# Reading an Interface: A Three-Helix Grip on TsaE

The target is TsaE from Nisaea, a bacterial protein that takes part in making a modified base found in transfer RNAs. The sequence used here may be only one domain of it.

Target sequence: MSESLAAAGLHIAGQEETEALAWICADLAGPGSCFLLSGGLGAGKSTFARAFIRYLLGDDEEVPSPTFTLVQQYGPFDKGGQEVEIWHADLYRIGDPDEILELGLDEAFETAICLVEWPDRLGSFAPPDAVVLHFEICDGDPAEDGERAVALSLPERLRPDYEEAFDEAVFDVVWIE

The binder is a 78-residue minibinder built from helices.

Starting design: QSERLAEKRRKMLLKVAREKLFRKLRRNKKFRRLSEEDQEWIKDVVDEVIEEGAKRNINVRVLYDFIVPLMEYLIDNL

Computed backbone of the complex, before any changes:
Amino acid sequence: MSESLAAAGLHIAGQEETEALAWICADLAGPGSCFLLSGGLGAGKSTFARAFIRYLLGDDEEVPSPTFTLVQQYGPFDKGGQEVEIWHADLYRIGDPDEILELGLDEAFETAICLVEWPDRLGSFAPPDAVVLHFEICDGDPAEDGERAVALSLPERLRPDYEEAFDEAVFDVVWIE
Amino acid sequence: QSERLAEKRRKMLLKVAREKLFRKLRRNKKFRRLSEEDQEWIKDVVDEVIEEGAKRNINVRVLYDFIVPLMEYLIDNL
Repeated sequence: MSESLAAAGLHIAGQEETEALAWICADLAGPGSCFLLSGGLGAGKSTFARAFIRYLLGDDEEVPSPTFTLVQQYGPFDKGGQEVEIWHADLYRIGDPDEILELGLDEAFETAICLVEWPDRLGSFAPPDAVVLHFEICDGDPAEDGERAVALSLPERLRPDYEEAFDEAVFDVVWIE
Repeated sequence: QSERLAEKRRKMLLKVAREKLFRKLRRNKKFRRLSEEDQEWIKDVVDEVIEEGAKRNINVRVLYDFIVPLMEYLIDNL
């Protein structure tokens, strides 16, 4: 079954706004939520993932980059009365999508909260109901932690909750009708 | 548990709103030409309004929308 998706764009400035975006997503996440994080090096993917994890687990949580380990797991912890894990994956070094099965990501997509950097490497394993964030550095004023453009895709059923959260956080989001 | 996260979220959003406001000040040409003393005074006023709004549980969007024109007024009248 194909998923009915909503698409939007927003501009964020600086690390603090990337972190706020992550807090919004973390607050709305639950078991089976998957966040696909794309964009070039330094675009904000790891900042997003770290802020997401620390929001849920505590500011002192160490969040090492999974570039060499491929996957880092966090938890289990309680969220809304359910025991949940977070899986943070960086698939940059994956050469073959079949390695996704060896990592156990296919099962994690059903039960955990997943943060996946370099999601193009997932191929057909990419969950159709994932929230997709594409970070792109904007040319312009580099003096103030350069501006980012974020392209967002998510299931239509989630749009009302995300739209409300974005408004509260003073993000000016443009939905594509 | 959800109350703890909601309180944490609100505190974090207030911090981000403050950073958005200070970024607007830094990008404002008239503000940048004010004395350092006047710049700090405006920042202090912004911080006081944020603190008072936080104590009164004012919605973060409403608070932000109040402070932006206040900053413009202060800049134009110093």

The binder lays its long first helix across the target, with its fourth helix alongside. At one end of the first helix, L5, K8 and M12 meet the target's Y55, and M12 also reaches W23. In the middle, V16 packs against the target's A20 and W23, while L13 sits on E168 and A169. Further along, K20 pairs with the target's E17 and hydrogen-bonds to the backbone of V170. From the fourth helix, R61 forms salt bridges with D167 and D172, and Y64 covers V170.

This part of the target is rich in acids, broken by a few greasy or aromatic spots. Most of the binder's charged contacts are therefore basic. One exception is the binder's own E19, which sits close to the target's E16, acid against acid.

Each trial below changes the best design so far, called the incumbent. All structures and binding outcomes here come from computer prediction, and none has been tested in the laboratory.

## Trial 1: V to Q at position 60, Y to M at position 64

Both changes were on the fourth helix. V60 only grazed the target's E168, while Y64 packed against V170. Glutamine is polar where valine is greasy, and methionine is flexible and lacks tyrosine's aromatic ring.

The pair was predicted to weaken binding, so the incumbent stayed as it was. The variant's placement on the target could not be predicted with confidence, so its new contacts cannot be read. One possible reason is the loss of Y64's aromatic packing, but the two changes were not separated.

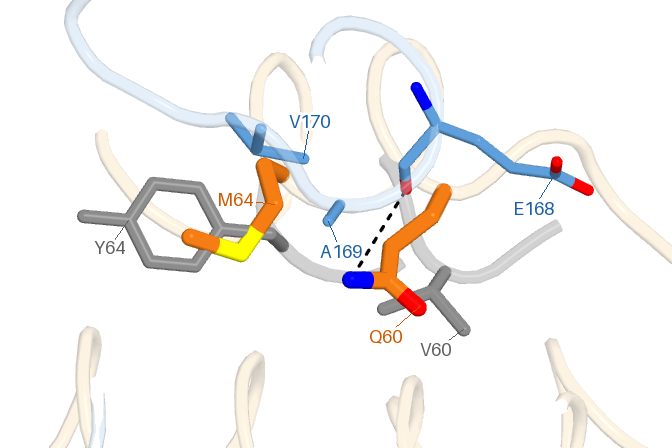
Close-up of V to Q at position 60 and Y to M at position 64, with the old side chains in gray, the new ones in orange and the target's E168, A169 and V170 in blue. Throughout, dashed lines are the polar contacts of just the one model drawn; the text goes by what most predictions agree on, which may be fewer bonds.

## Trial 2: L to Y at position 13, E to S at position 19

Both positions are on the first helix. L13 packed on the target's E168 and A169. The binder's E19 lay against the target's E16, with two negative charges close together. Serine is small, polar and uncharged.

This pair was predicted to strengthen binding, and both changes were carried forward. Y13 kept the contacts of the old leucine and added A165, while S19 formed a hydrogen bond with the target's E16. Nearby, R26 gained a salt bridge to E16, though R9 lost its salt bridge to E168 and R23 lost its own to E17. Removing the clash of like charges probably helped, but the larger tyrosine may have contributed as well.

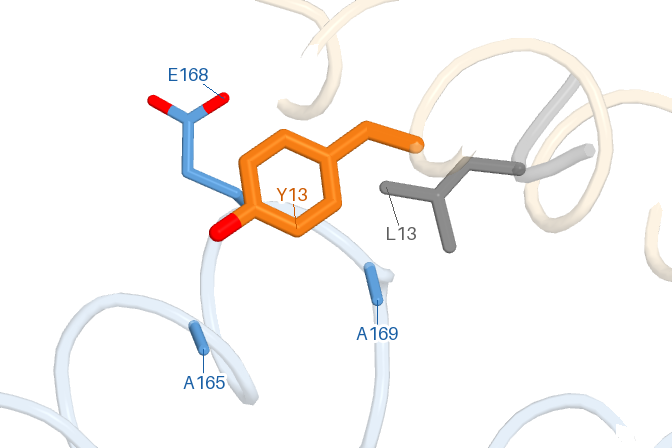
Close-up of L to Y at position 13 with the target's A165, E168 and A169.

## Trial 3: Y to M at position 13, K to E at position 20

The new Y13 touched A165, E168 and A169. K20 was among the busiest residues in the interface: it packed on the target's E17, V170 and F171, formed a salt bridge with E17 and hydrogen-bonded to the backbone of V170. Glutamate reverses its charge.

The pair was predicted to weaken binding by a large margin, and the incumbent was kept. No reliable placement emerged for the variant. A likely contributor is that an acid at position 20 would face the target's E17 with the same charge, although the loss of Y13 cannot be ruled out.

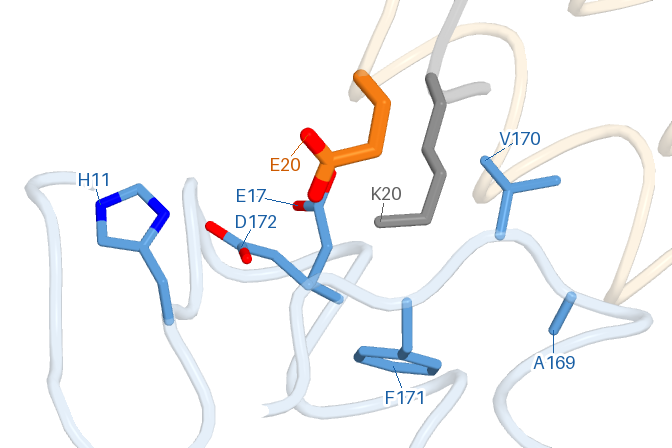
Close-up of K to E at position 20 with the target's H11, E17, A169, V170, F171 and D172.

## Trial 4: R to K at position 9, M to L at position 12

R9 packed on the target's D27 and formed a salt bridge with it. M12, one turn of helix further on, packed on W23, I24, D27 and Y55. Lysine keeps the positive charge at position 9, and leucine keeps position 12 greasy but with a more compact, branched shape.

Together the changes were predicted to strengthen binding, and both joined the incumbent. The binder shifted on the target. K9 kept its salt bridge with D27 and now packed on W23 and Y55, while L12 settled against the target's E16, E19, A20 and W23. K8 gained a salt bridge with D59. Since the whole binder moved, the gain may owe as much to the new placement as to either side chain.

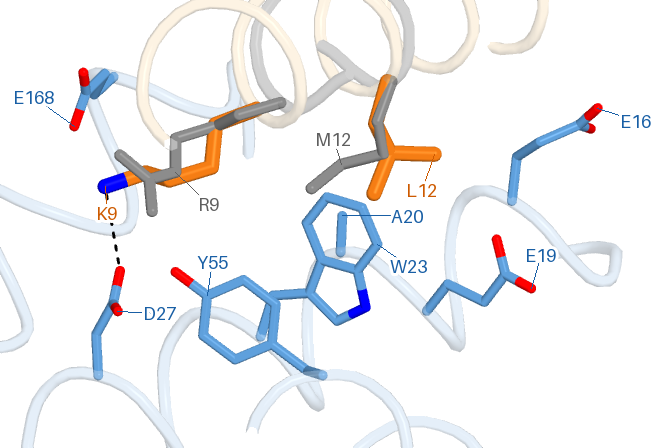
Close-up of R to K at position 9 and M to L at position 12, with the old binder laid onto the new pose and the target's E16, E19, A20, W23, D27, Y55 and E168 shown.

## Trial 5: L to M at position 12, R to H at position 27

The first change put methionine back at position 12, where L12 now packed on the target's E16, E19, A20 and W23. The second replaced R27, which formed a salt bridge with E147, with the shorter and more weakly basic histidine.

Binding was predicted to be weaker, so L12 and R27 remained. M12 kept most of the packing but lost the target's E19, and H27 came only marginally near D141. The lost salt bridge at position 27 is a plausible cause, with the poorer packing at position 12 a possible second.

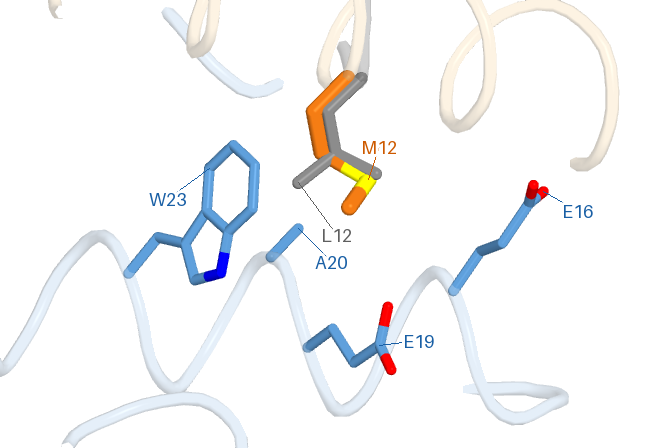
Close-up of L to M at position 12 with the target's E16, E19, A20 and W23.

## Trial 6: K to L at position 8, A to V at position 17

K8 packed on the target's W23 and formed a salt bridge with D59. A17 had only a slight contact with V170. Both changes made the surface greasier, and the first also removed a positive charge.

The result was a large predicted loss of binding, and neither change was kept. L8 retained no more than a faint contact with Y55, while V17 touched V170 as lightly as alanine had. Since leucine cannot form a salt bridge with D59, the lost charge is the likelier culprit, though the trial does not prove it.

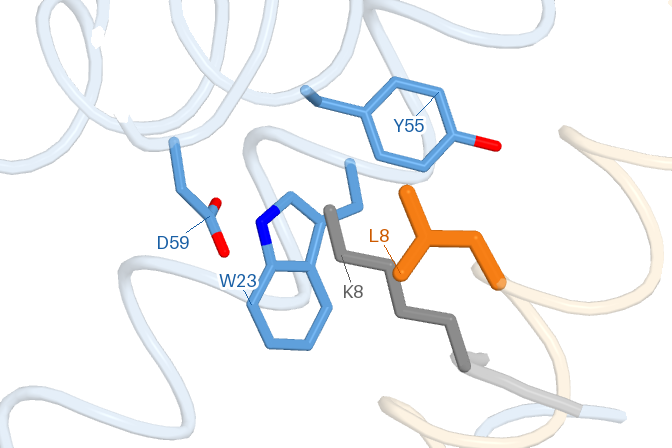
Close-up of K to L at position 8 with the target's W23, Y55 and D59.

## Trial 7: Q to M at position 1, L to K at position 5, R to K at position 33

Of these three positions, only the fifth touched the target, where L5 packed on Y55. Q1 and R33 had no lasting contact with it.

The set was predicted to strengthen binding, and all three changes became part of the incumbent. K5 still packed on Y55, and positions 1 and 33 remained free of the target. The contacts therefore do not explain the gain. An added positive charge at position 5 may suit a surface this acidic, but that is only an inference.

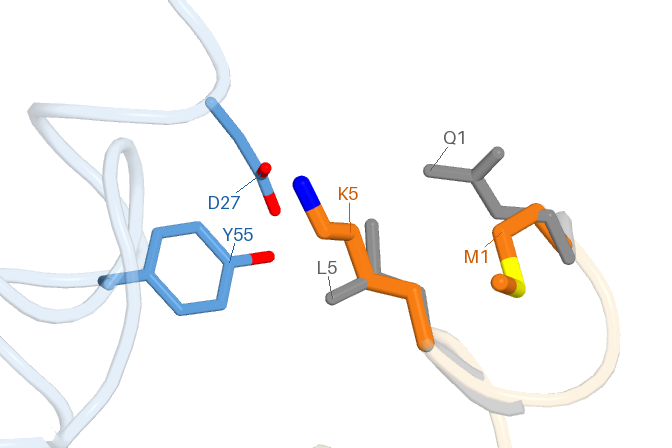
Close-up of L to K at position 5 and Q to M at position 1 with the target's D27 and Y55.

## Trial 8: R to Y at position 10, K to F at position 20

R10 made no steady contact with the target. K20 packed on E17, V170 and F171 and held a salt bridge with E17. Phenylalanine offers a broad aromatic face but no charge.

This pair was predicted to weaken binding greatly, and the incumbent stood. The binder shifted, leaving F20 against the target's E17, A20 and F171. K8 lost both W23 and its salt bridge with D59, and K5 lost Y55. Leaving E17 without its charged partner probably hurt, though the shift makes the cause hard to isolate.

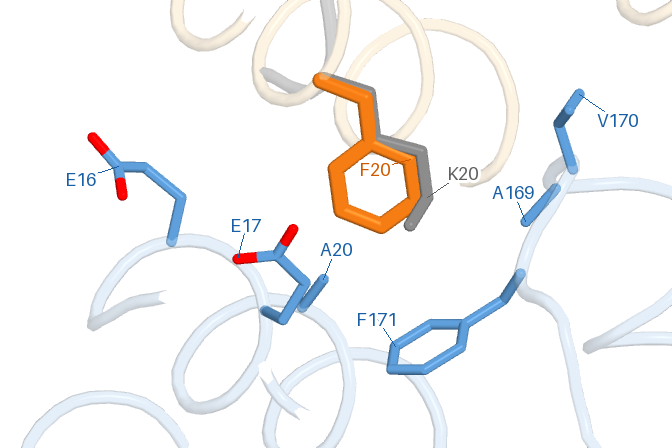
Close-up of K to F at position 20, with the old binder laid onto the new pose and the target's E16, E17, A20, A169, V170 and F171 shown.

## Trial 9: K to F at position 20, F to Y at position 22

The same change at position 20 came with a different partner. F22 had no steady contact with the target, and tyrosine differs from it only by a hydroxyl group.

Again the predicted loss was large, and both changes were dropped. The variant had no dependable placement, so there are no new contacts to interpret. The missing positive charge opposite E17 remains a reasonable suspect.

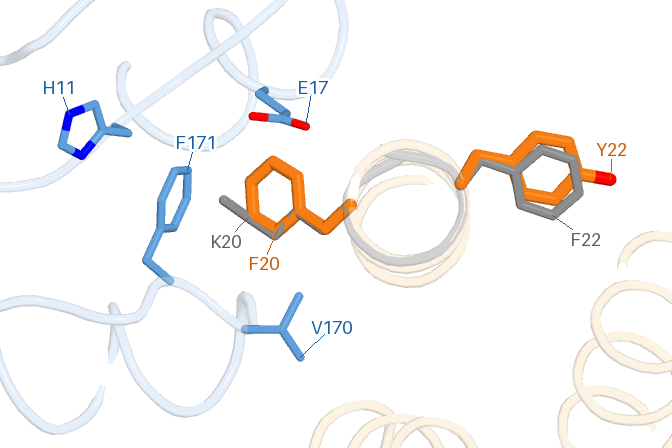
Close-up of K to F at position 20, with the variant laid onto the earlier design's pose and the target's H11, E17, V170 and F171 shown.

## Trial 10: A to R at position 6, K to F at position 20

A6 did not touch the target. Replacing it with arginine added a positive charge elsewhere on the helix, while position 20 lost one.

Predicted binding fell far below the incumbent's, which was retained. Here the placement was readable: F20 packed on E17, V170 and F171, as the lysine had, and added A13. R6 found no steady contact. K9 lost its packing on Y55, and R61 lost its hydrogen bond to the backbone of F171. Extra packing at position 20 apparently did not make up for the lost salt bridge.

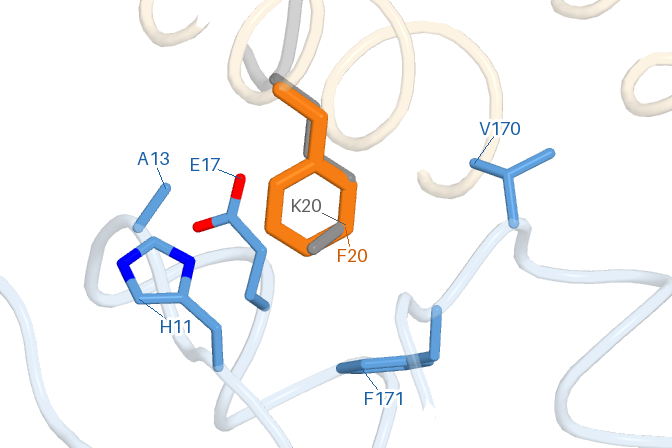
Close-up of K to F at position 20 with the target's H11, A13, E17, V170 and F171.

## Trial 11: K to F at position 20, E to P at position 36

E36 lies in the third helix, away from the target. Proline there could affect the binder's own fold, since it restricts the backbone, while F20 altered the interface directly.

The pair was predicted to be much weaker than the incumbent and was not adopted. With no trustworthy placement, the effects of the proline and the lost lysine cannot be told apart.

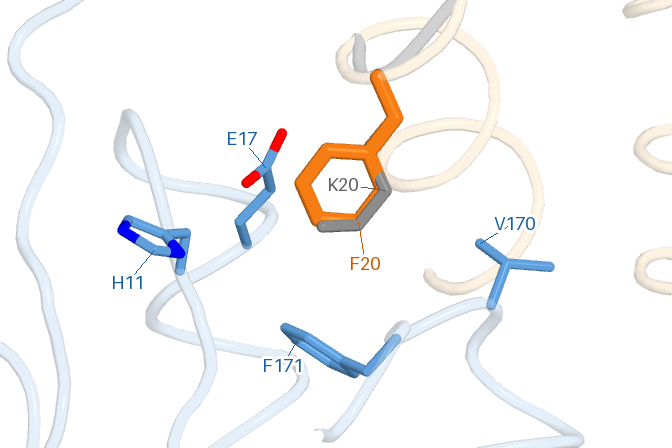
Close-up of K to F at position 20, with the variant laid onto the earlier design's pose and the target's H11, E17, V170 and F171 shown.

## Trial 12: K to F at position 20, I to L at position 50, D to N at position 65

I50 and D65 both sat clear of the target. Leucine is a close greasy substitute for isoleucine, and asparagine removes aspartate's negative charge.

A large predicted weakening followed, leaving the incumbent unchanged. This variant also lacked a confident placement. Of the three changes, only the one at position 20 replaced a residue that had been touching the target, which makes it the likeliest source of trouble.

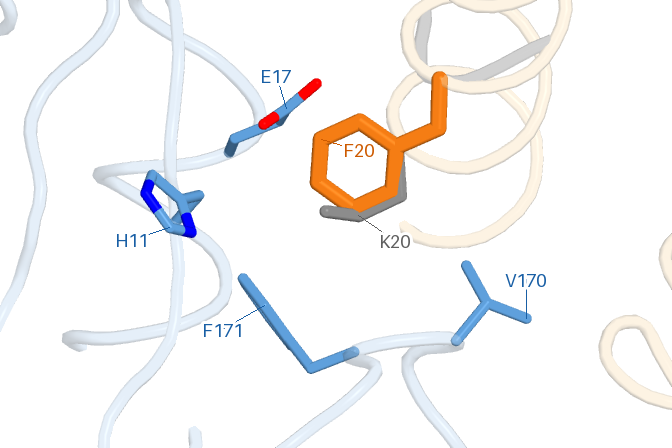
Close-up of K to F at position 20, with the variant laid onto the earlier design's pose and the target's H11, E17, V170 and F171 shown.

## Trial 13: K to E at position 8, K to F at position 20

Two interface lysines changed at once. K8 packed on W23 and paired with D59, while K20 packed on E17, V170 and F171 and paired with E17. One became an acid and the other an uncharged aromatic.

Predicted binding dropped sharply, and both lysines were retained. E8 had no steady contact with the target. F20 reproduced the lysine's packing on all three residues, but without the salt bridge. The loss of two favorable charge pairings fits the result, though their shares cannot be divided.

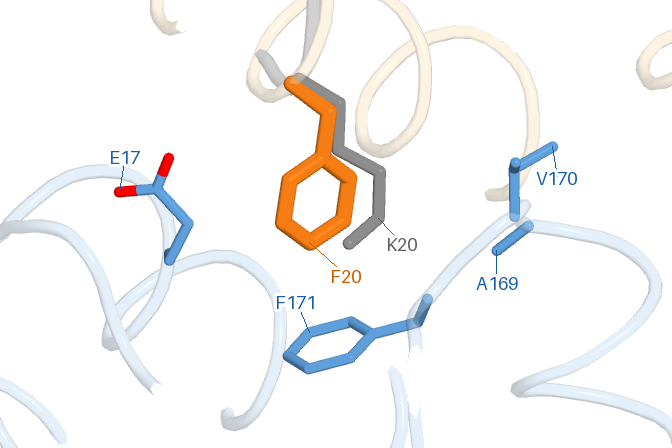
Close-up of K to F at position 20, with the old binder laid onto the new pose and the target's E17, A169, V170 and F171 shown.

## Trial 14: V to E at position 16, R to V at position 23, R to H at position 61

The binder's V16 packed on the target's E16, E17 and V170. R23 formed a salt bridge with E17. R61 paired with D167 and D172, packed on V170 and hydrogen-bonded to the backbone of D167 and F171.

The three changes together were predicted to weaken binding severely, so none was carried forward. No firm placement was found. All three made the binder less positive beside an acidic surface, which probably contributed, but the trial cannot rank them.

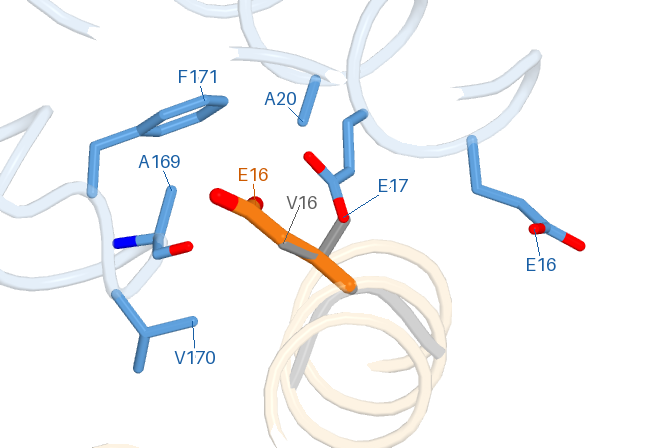
Close-up of V to E at position 16, with the variant laid onto the earlier design's pose and the target's E16, E17, A20, A169, V170 and F171 shown.

## Trial 15: K to F at position 20, D to Q at position 38, V to A at position 62

D38 and V62 made no steady contact with the target, so position 20 was again the only one of the group at the interface.

The outcome was another large predicted loss, and the incumbent held. F20 packed on A13, E17, V170 and F171. R23 exchanged its salt bridge with E17 for one with E147 and packed on H11, while R26 also paired with E147. R61 lost its hydrogen bond to the backbone of F171. With both K20 and R23 no longer paired to it, E17 was left without either salt bridge, a plausible reason for the decline.

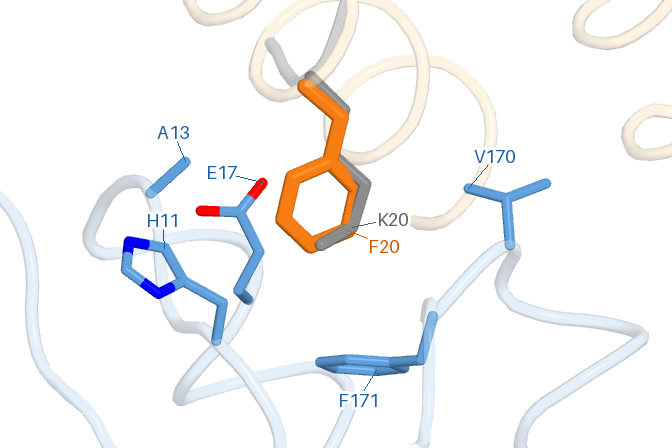
Close-up of K to F at position 20 with the target's H11, A13, E17, V170 and F171.

## Trial 16: K to F at position 20, D to E at position 76

D76, near the end of the fourth helix, did not touch the target. Glutamate keeps its negative charge and is only slightly longer.

Binding was predicted to be far weaker, and neither change was accepted. The placement was too uncertain to interpret. Since the change at position 76 was mild and away from the interface, the loss of K20's charge is the more likely explanation.

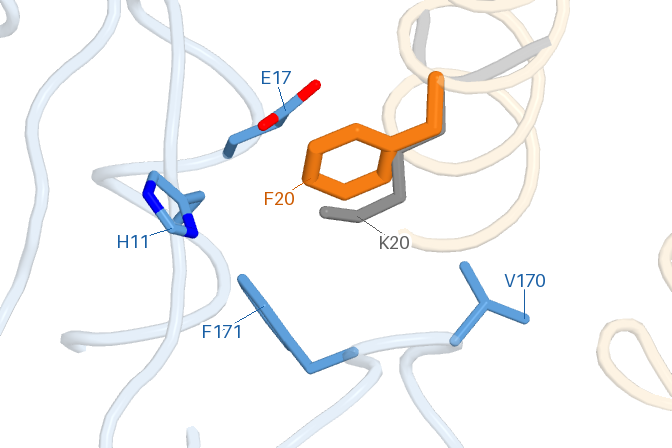
Close-up of K to F at position 20, with the variant laid onto the earlier design's pose and the target's H11, E17, V170 and F171 shown.

## The best design

The overall best was the design formed in trial 7, which combines the changes kept from trials 2, 4 and 7. It is predicted to bind far more strongly than the starting design, with a confidently placed interface.

Final design: MSERKAEKKRKLYLKVARSKLFRKLRRNKKFRKLSEEDQEWIKDVVDEVIEEGAKRNINVRVLYDFIVPLMEYLIDNL

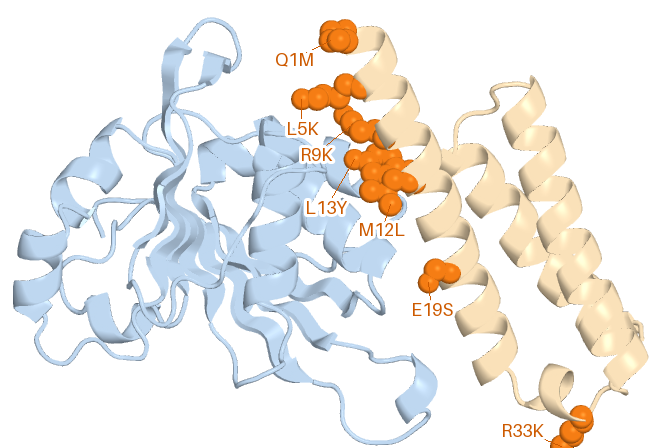
The whole final complex, with the target in pale blue, the binder in pale orange and the side chains that differ from the start shown as orange spheres.

## What this target wants from a binder

The predictions favor a first helix that is basic where it meets acids and greasy or aromatic where it meets the softer patches. Position 20 gives the most consistent lesson. Lysine there packs on E17, V170 and F171 while pairing with E17. Every trial that replaced it, once with glutamate and otherwise with phenylalanine, was predicted to be far worse. Other changes always came along, but their variety points to position 20. Phenylalanine could keep much of the packing, so packing alone seems insufficient.

Position 8 also appears to want lysine, close to W23 and D59. Leucine and glutamate both appeared in much weaker variants, though never alone. Lysine suits position 9, beside D27, and position 5, against Y55, though the benefit at each came as part of a group of changes.

Between these charges, the predictions favor leucine at position 12 over methionine, tyrosine at position 13 over leucine or methionine, and a small greasy valine at position 16. Small, polar serine at position 19 looks better than an acid facing the target's E16. These preferences too rest on combined changes.

Arginines at positions 23, 26, 27 and 61 answer the target's remaining acids, and Y64 covers V170. The main things to avoid are acids on the binder's contact face and the exchange of a paired lysine for a purely greasy or aromatic side chain.